# A nanobody against a plant short-chain dehydrogenase

A cysteine, set between an asparagine and a tyrosine, marks the point where a strand gives way to a loop at this site. The target was a short-chain dehydrogenase from flowering plants (Mesangiospermae), possibly just one domain of it, and the binder was a 121-residue nanobody. All structures and outcomes described here were predicted by a model, and none was measured in an experiment.

Target sequence: MRGHNSMENQGKKVLLTSNGDEISINIAYHLAQRGCRLVLMGNEGQLRSAADKIKGSLSGVVSVEVVGLDMEEESEAVFDDAVEKARRVLGNLDAFVNCYSYEGELTD

Starting nanobody: QVQLVESGGGLVQAGGSLRLSCAASGRTSSSAIYGWFRQAPGKEREFVAVVIWSLGYTDYAHSVKGRFTISRDNAKNTVYLQMNSLKPEDTAVYYCAVKVSVGRGRSRQYWGQGTQVTVSS

Numbering runs sequentially along each chain, with no antibody scheme applied. Each mutant of the nanobody was compared with its parent, the best design up to that point.

At the start, the nanobody's CDR3 lay along target N98 to Y102 and reached target T17, M71, E74, E76 and F79. Framework F37 and CDR2 D59 met a target helix at I23 and H30, respectively.

## CDR3 and the acidic loop

R106→D underperformed the parent in silico by a wide margin. This CDR3 arginine had rested against target M71 and Y102, with its backbone hydrogen-bonded to target N98, whereas the mutant could not be placed reliably. A short carboxylate probably suited a region rich in target glutamates poorly.

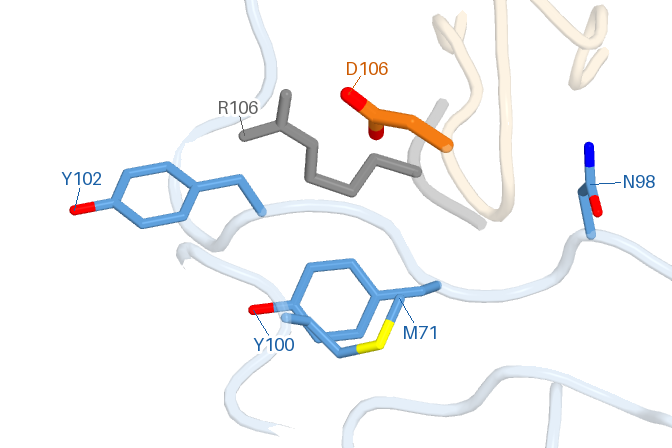
R106→D near target M71, N98, Y100 and Y102, with the old side chain gray, the new one orange and target residues blue. Each close-up shows one of several predicted models, with close polar atoms joined by dashes; the description keeps to bonds found in a majority of the models.

Y57→K and D59→S in CDR2, with R104→H and R108→Q in CDR3, also underperformed, though less severely. K57 formed a salt bridge with target E8, S59 hydrogen-bonded to target N26, and Q108 met target L106. H104 kept target E76 and F79 but lost E74. The new polar contacts brought no net benefit, and no single mutation could be blamed.

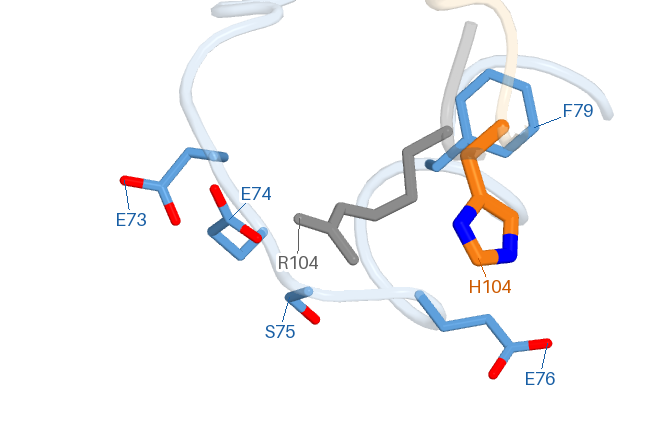
R104→H beside target E74, E76 and F79.

Pairing V50→R in CDR2 with S107→N in CDR3 left the design about level with the parent. R50 leaned on target I27, and N107 hydrogen-bonded to target N98 and the Y100 backbone. The pose shifted, however, separating binder F37 from target I23 and binder G105 from target T17. Gains and losses may have cancelled.

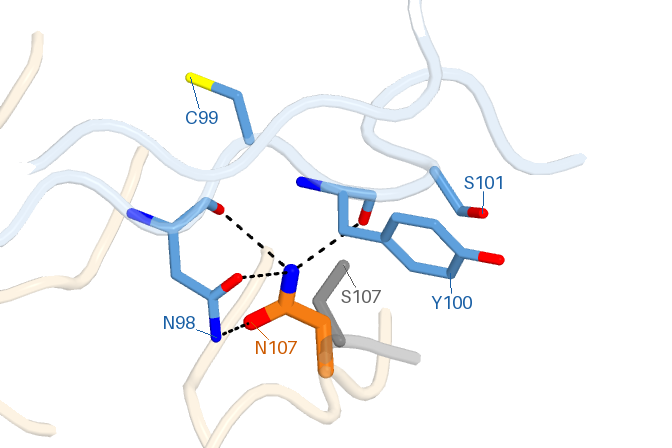
S107→N beside target N98, C99, Y100 and S101.

The CDR3 mutant G105→V, S107→F underperformed badly. In the parent, the G105 backbone had bonded to target T17, and S107 had paired backbone to backbone with target Y100. The mutant had no dependable placement, perhaps because the added bulk kept the loop from approaching so closely.

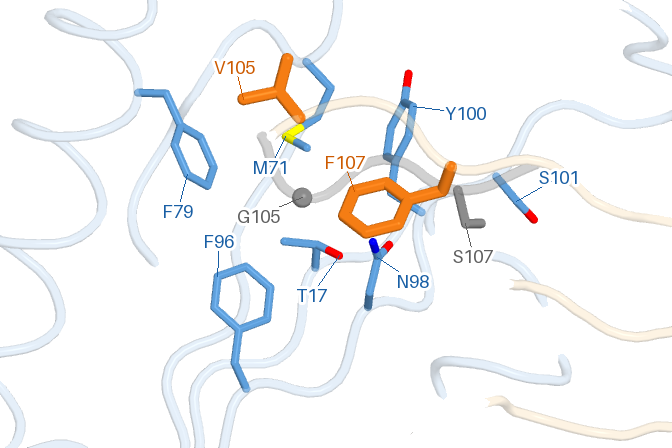
G105→V and S107→F, laid onto the parent's pose, near target T17, F79, N98 and Y100.

## CDR1, CDR2 and the helix face

Y57→P made no appreciable difference in silico. Tyrosine and proline both merely grazed target H30 and R34, so the aromatic ring was apparently contributing little. The starting design remained the parent.

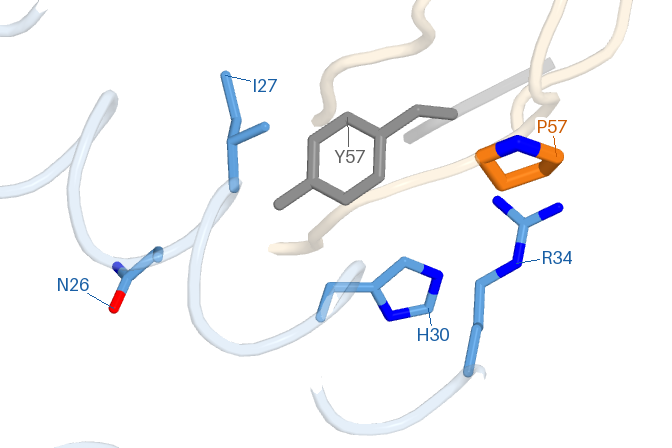
Y57→P near target H30 and R34.

With I33→V in CDR1 and G56→E in CDR2, the mutant outperformed the parent and replaced it. I33 had only brushed target V97 to C99, while the smaller valine settled against C99. Position 56 had no lasting contact before or after. Elsewhere, binder R104 and R106 gained salt bridges to target E74, and binder R108 bonded to the target E103 backbone. The benefit may have been indirect, through a better-seated CDR3.

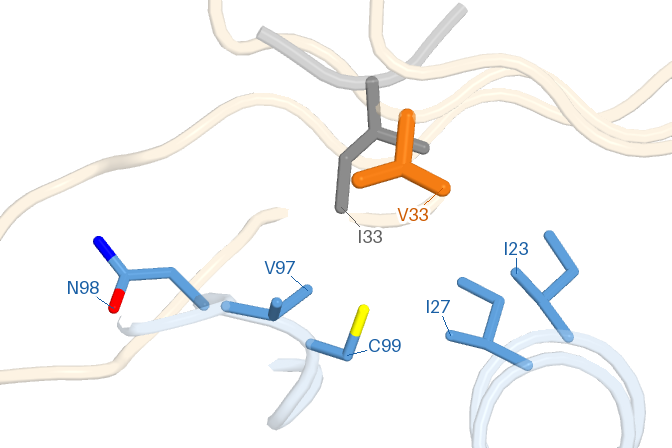
I33→V near target V97, N98 and C99.

D59→L outperformed that design in silico and was carried forward. Aspartate had touched only target H30, but leucine lay against target I27, H30, L31 and R34. Binder I52, L55 and W111 also gained contacts with target L31, V14 and I23, respectively, although the V33 contact with C99 and the R106 salt bridge lapsed. Replacing a charge with a hydrocarbon plausibly suited this largely nonpolar helix face.

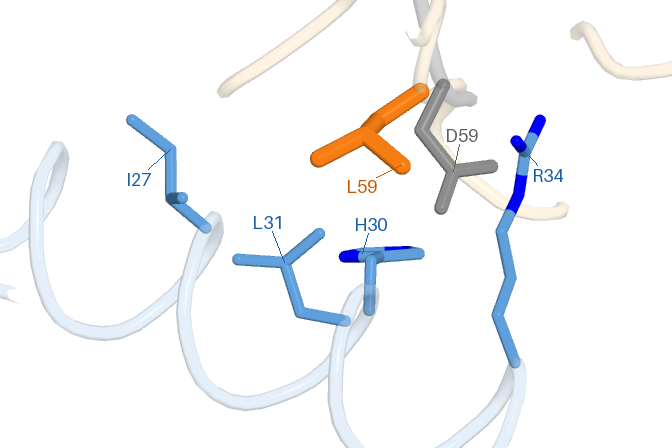
D59→L against target I27, H30, L31 and R34.

## The strand and its adjoining loop

Y57→P, combined with K99→V, G103→R and Q109→H in CDR3, outperformed the parent, and all four were kept. V99 retained the lysine's contacts with target I23 and C99 but gave up its hydrogen bonds and its salt bridge to target D21. H109 now hydrogen-bonded to D21 and the C99 backbone, so it may have taken over the polar role. P57 traded the tyrosine's contacts with target L31 and C36 for a backbone bond to R34, and R103 just reached target D108. The credit could not be divided among them.

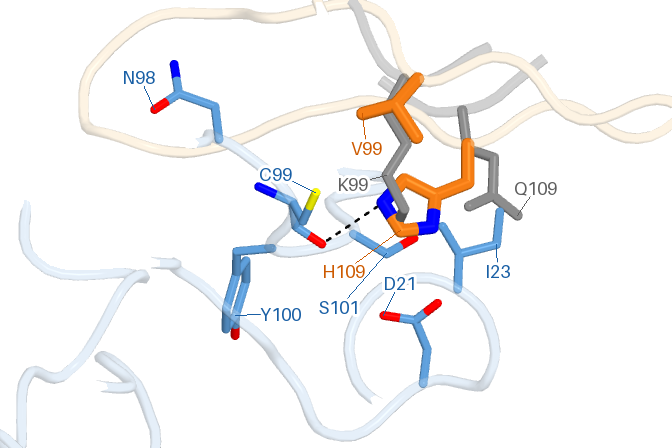
K99→V and Q109→H around target D21, I23, C99 and S101.

A large drop in silico followed L59→F, R103→S, G105→A and S107→A. F59 kept target L31 and R34 but lost H30, and binder I52 moved from L31 to I27. S103 gained a backbone bond to target N98, and A105 touched target F79 but lost the bond to T17. A107 preserved the backbone pairing with target Y100 and Y102 without the serine's additional hydrogen bond. Any of these losses could have mattered.

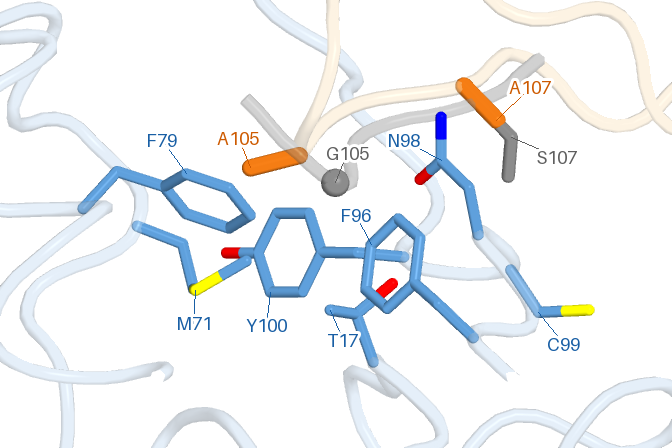
G105→A and S107→A near target T17, F79, N98 and Y100.

V50→P, L59→E, R104→G and R106→M together underperformed heavily. P50 met target H30 in place of I27, and E59 kept only a glancing contact with target R34. G104 exchanged target E74, E76 and F79 for a backbone bond to N98, while M106 spread over target M71, E72, Y100 and Y102. Losing the leucine's helix contacts and two positive charges near the acidic loop probably outweighed those additions.

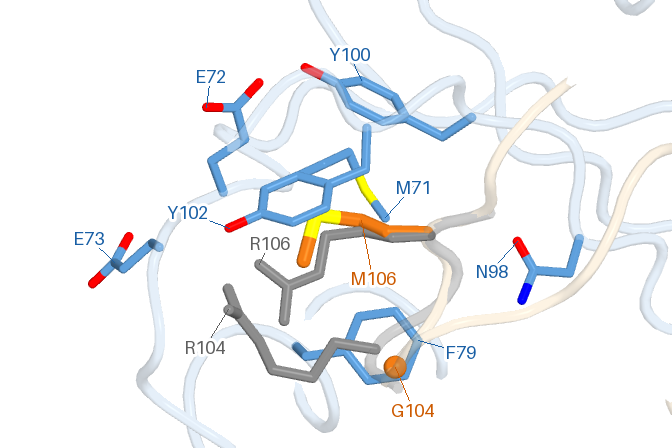
R106→M and R104→G near target M71, E72, F79, N98 and Y102.

The mutant carrying P57→G, R103→P, R104→V and H109→W likewise fell far below the parent. No trustworthy complex emerged, so there were no new contacts to read. Tryptophan may have been unable to reproduce the histidine's bonds to target D21 and C99, but the other mutations could equally have distorted the loops.

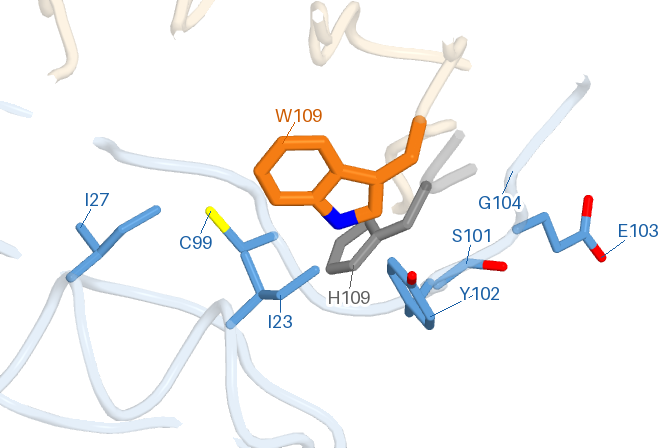
H109→W near target I23, C99 and S101.

## The helix end and the pocket at T17

In CDR2, T58→I with L59→Y underperformed substantially in silico. Y59 kept the leucine's contacts with target H30, L31 and R34 and added a hydrogen bond to target N9. The backbone bond to R34 passed from binder P57 to I58, and binder I52 lost target L31. As with phenylalanine, a ring at 59 may have displaced its neighbours, though neither was tested alone.

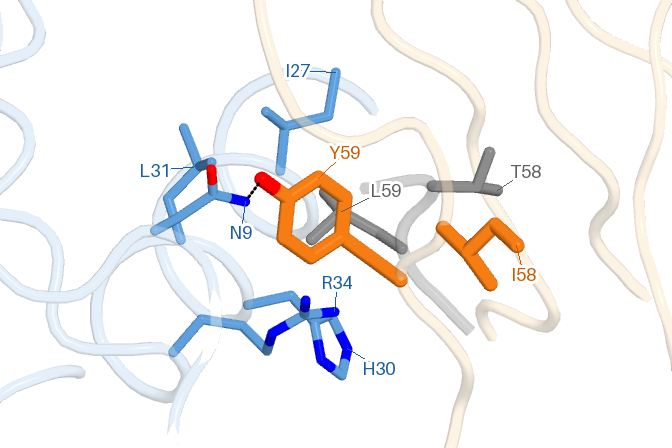
L59→Y and T58→I near target N9, H30, L31 and R34.

T58→R and G105→I gave another mutant that greatly underperformed. R58 took over the backbone bond to target R34. I105 kept the bond to target T17 and filled the space beside target M71, F79 and F96, while binder R104 lost F79 and binder L55 lost target K12. Filling the pocket looked attractive, but may have strained a loop shape that depended on glycine.

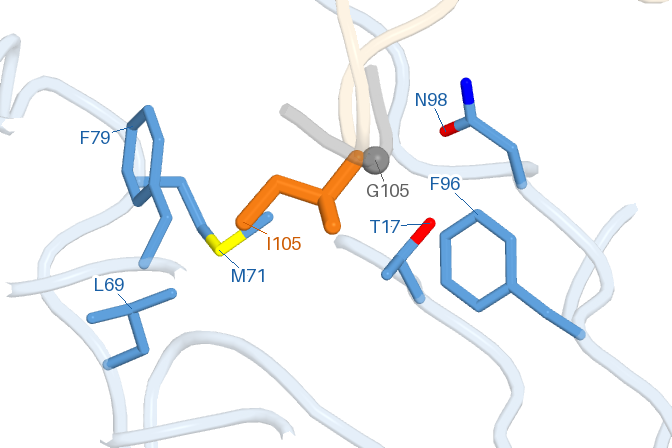
G105→I among target T17, M71, F79 and F96.

R104→A performed on a par with the parent and was not retained. Alanine still touched target E76 and F79, losing E74, and new hydrogen bonds appeared elsewhere, including one from binder S54 to the target F96 backbone. The long charged side chain seemed dispensable here, which cautioned against blaming its loss for the earlier setbacks.

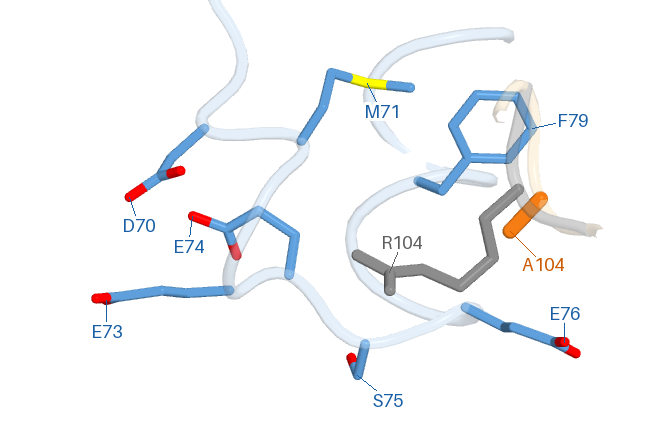
R104→A beside target E74, E76 and F79.

## The rim and the CDR3 turn

P57→D in CDR2 and V102→L in CDR3 outperformed the parent in silico, and both were adopted. D57 replaced the proline's contacts with target R34 by a salt bridge. Where valine had skimmed target N98, the longer leucine reached target Y102 and D108. Binder S54 also bonded to the target F96 backbone, while binder V50 lost target I27. Both mutations made chemical sense, and either could have driven the gain.

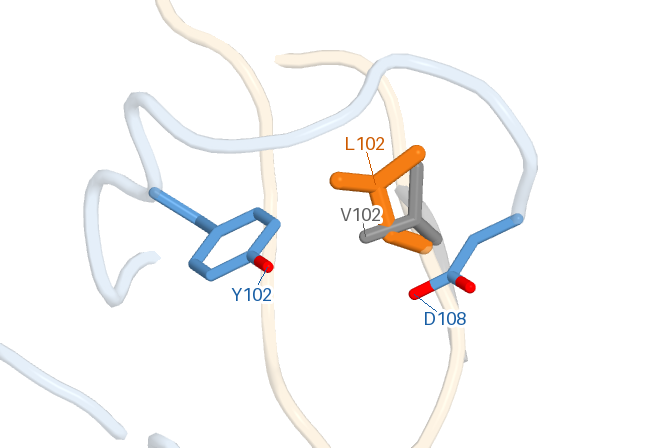
V102→L beside target Y102 and D108.

S54→G, L55→Y, G105→T and R108→V underperformed sharply as a set. G54 lost the bond to target F96, and Y55 kept only target A95 from the leucine's patch of K12, V14, L31 and A95. T105 added side-chain contacts with target T17 and M71. V108 still touched target L106 but gave up the arginine's salt bridge to E103 and bonds to the Y102 and G104 backbone. Binder R103 and R106 lost their salt bridges too, suggesting a broadly loosened interface.

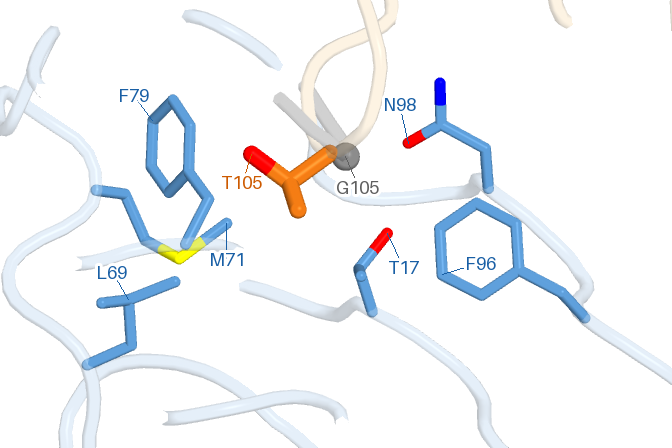
G105→T near target T17, M71, F79 and F96.

For G105→M with R108→Y, the result was again far worse than the parent in silico. M105 kept the backbone bond to target T17 and reached target F79 and F96. Y108 lay against target Y102 and L106 without the arginine's polar bonds, and the salt bridges from binder R103 to target D108 and binder R104 to target E74 disappeared. Extra nonpolar contact apparently did not compensate.

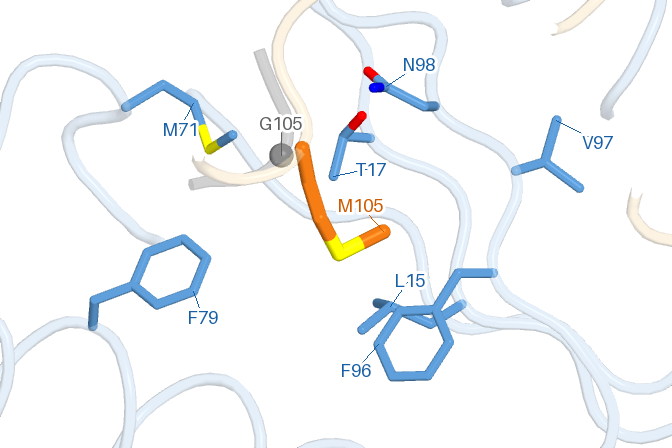
G105→M among target T17, F79 and F96.

## What the target wants

The best design was the P57→D, V102→L mutant, which far outperformed the starting nanobody in silico and had a confidently predicted interface. Relative to the start, it carried I33→V, G56→E, Y57→D, D59→L, K99→V, V102→L, G103→R and Q109→H.

Final nanobody: QVQLVESGGGLVQAGGSLRLSCAASGRTSSSAVYGWFRQAPGKEREFVAVVIWSLEDTLYAHSVKGRFTISRDNAKNTVYLQMNSLKPEDTAVYYCAVVVSLRRGRSRHYWGQGTQVTVSS

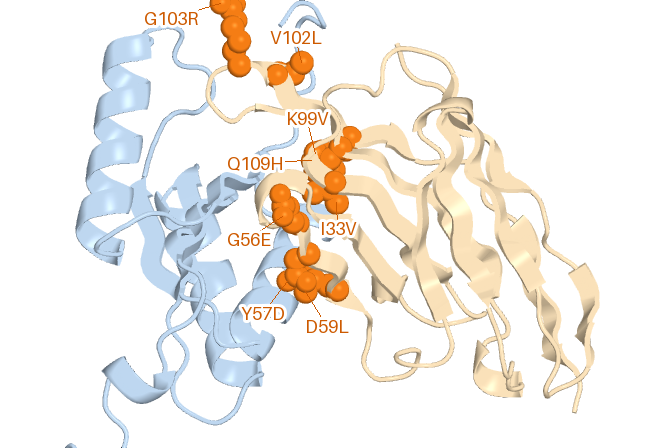
The final complex, with the target pale blue, the binder pale orange and side chains that differ from the start as orange spheres.

Along the target helix from I23 to R34, the predictions favored nonpolar side chains. Binder L59 had the clearest support, since it helped on its own, and V33, I52, L55, V99 and framework F37, F47 and W111 completed that surface. Aspartate at 57 complemented target R34, and histidine at 109 supplied hydrogen bonds to target D21 and C99.

In CDR3, they favored a small polar residue at 107 for pairing with target Y100 and Y102, leucine at 102, and arginines at 103, 106 and 108 facing target D108, E74 and E103. Position 104 tolerated alanine.

The clearest thing to avoid was aspartate at 106. Every mutant that replaced G105, R108 or L59 also underperformed, although those replacements always came with other mutations. On balance, the predictions favored keeping glycine at 105 against target T17, even with an inviting pocket beside it.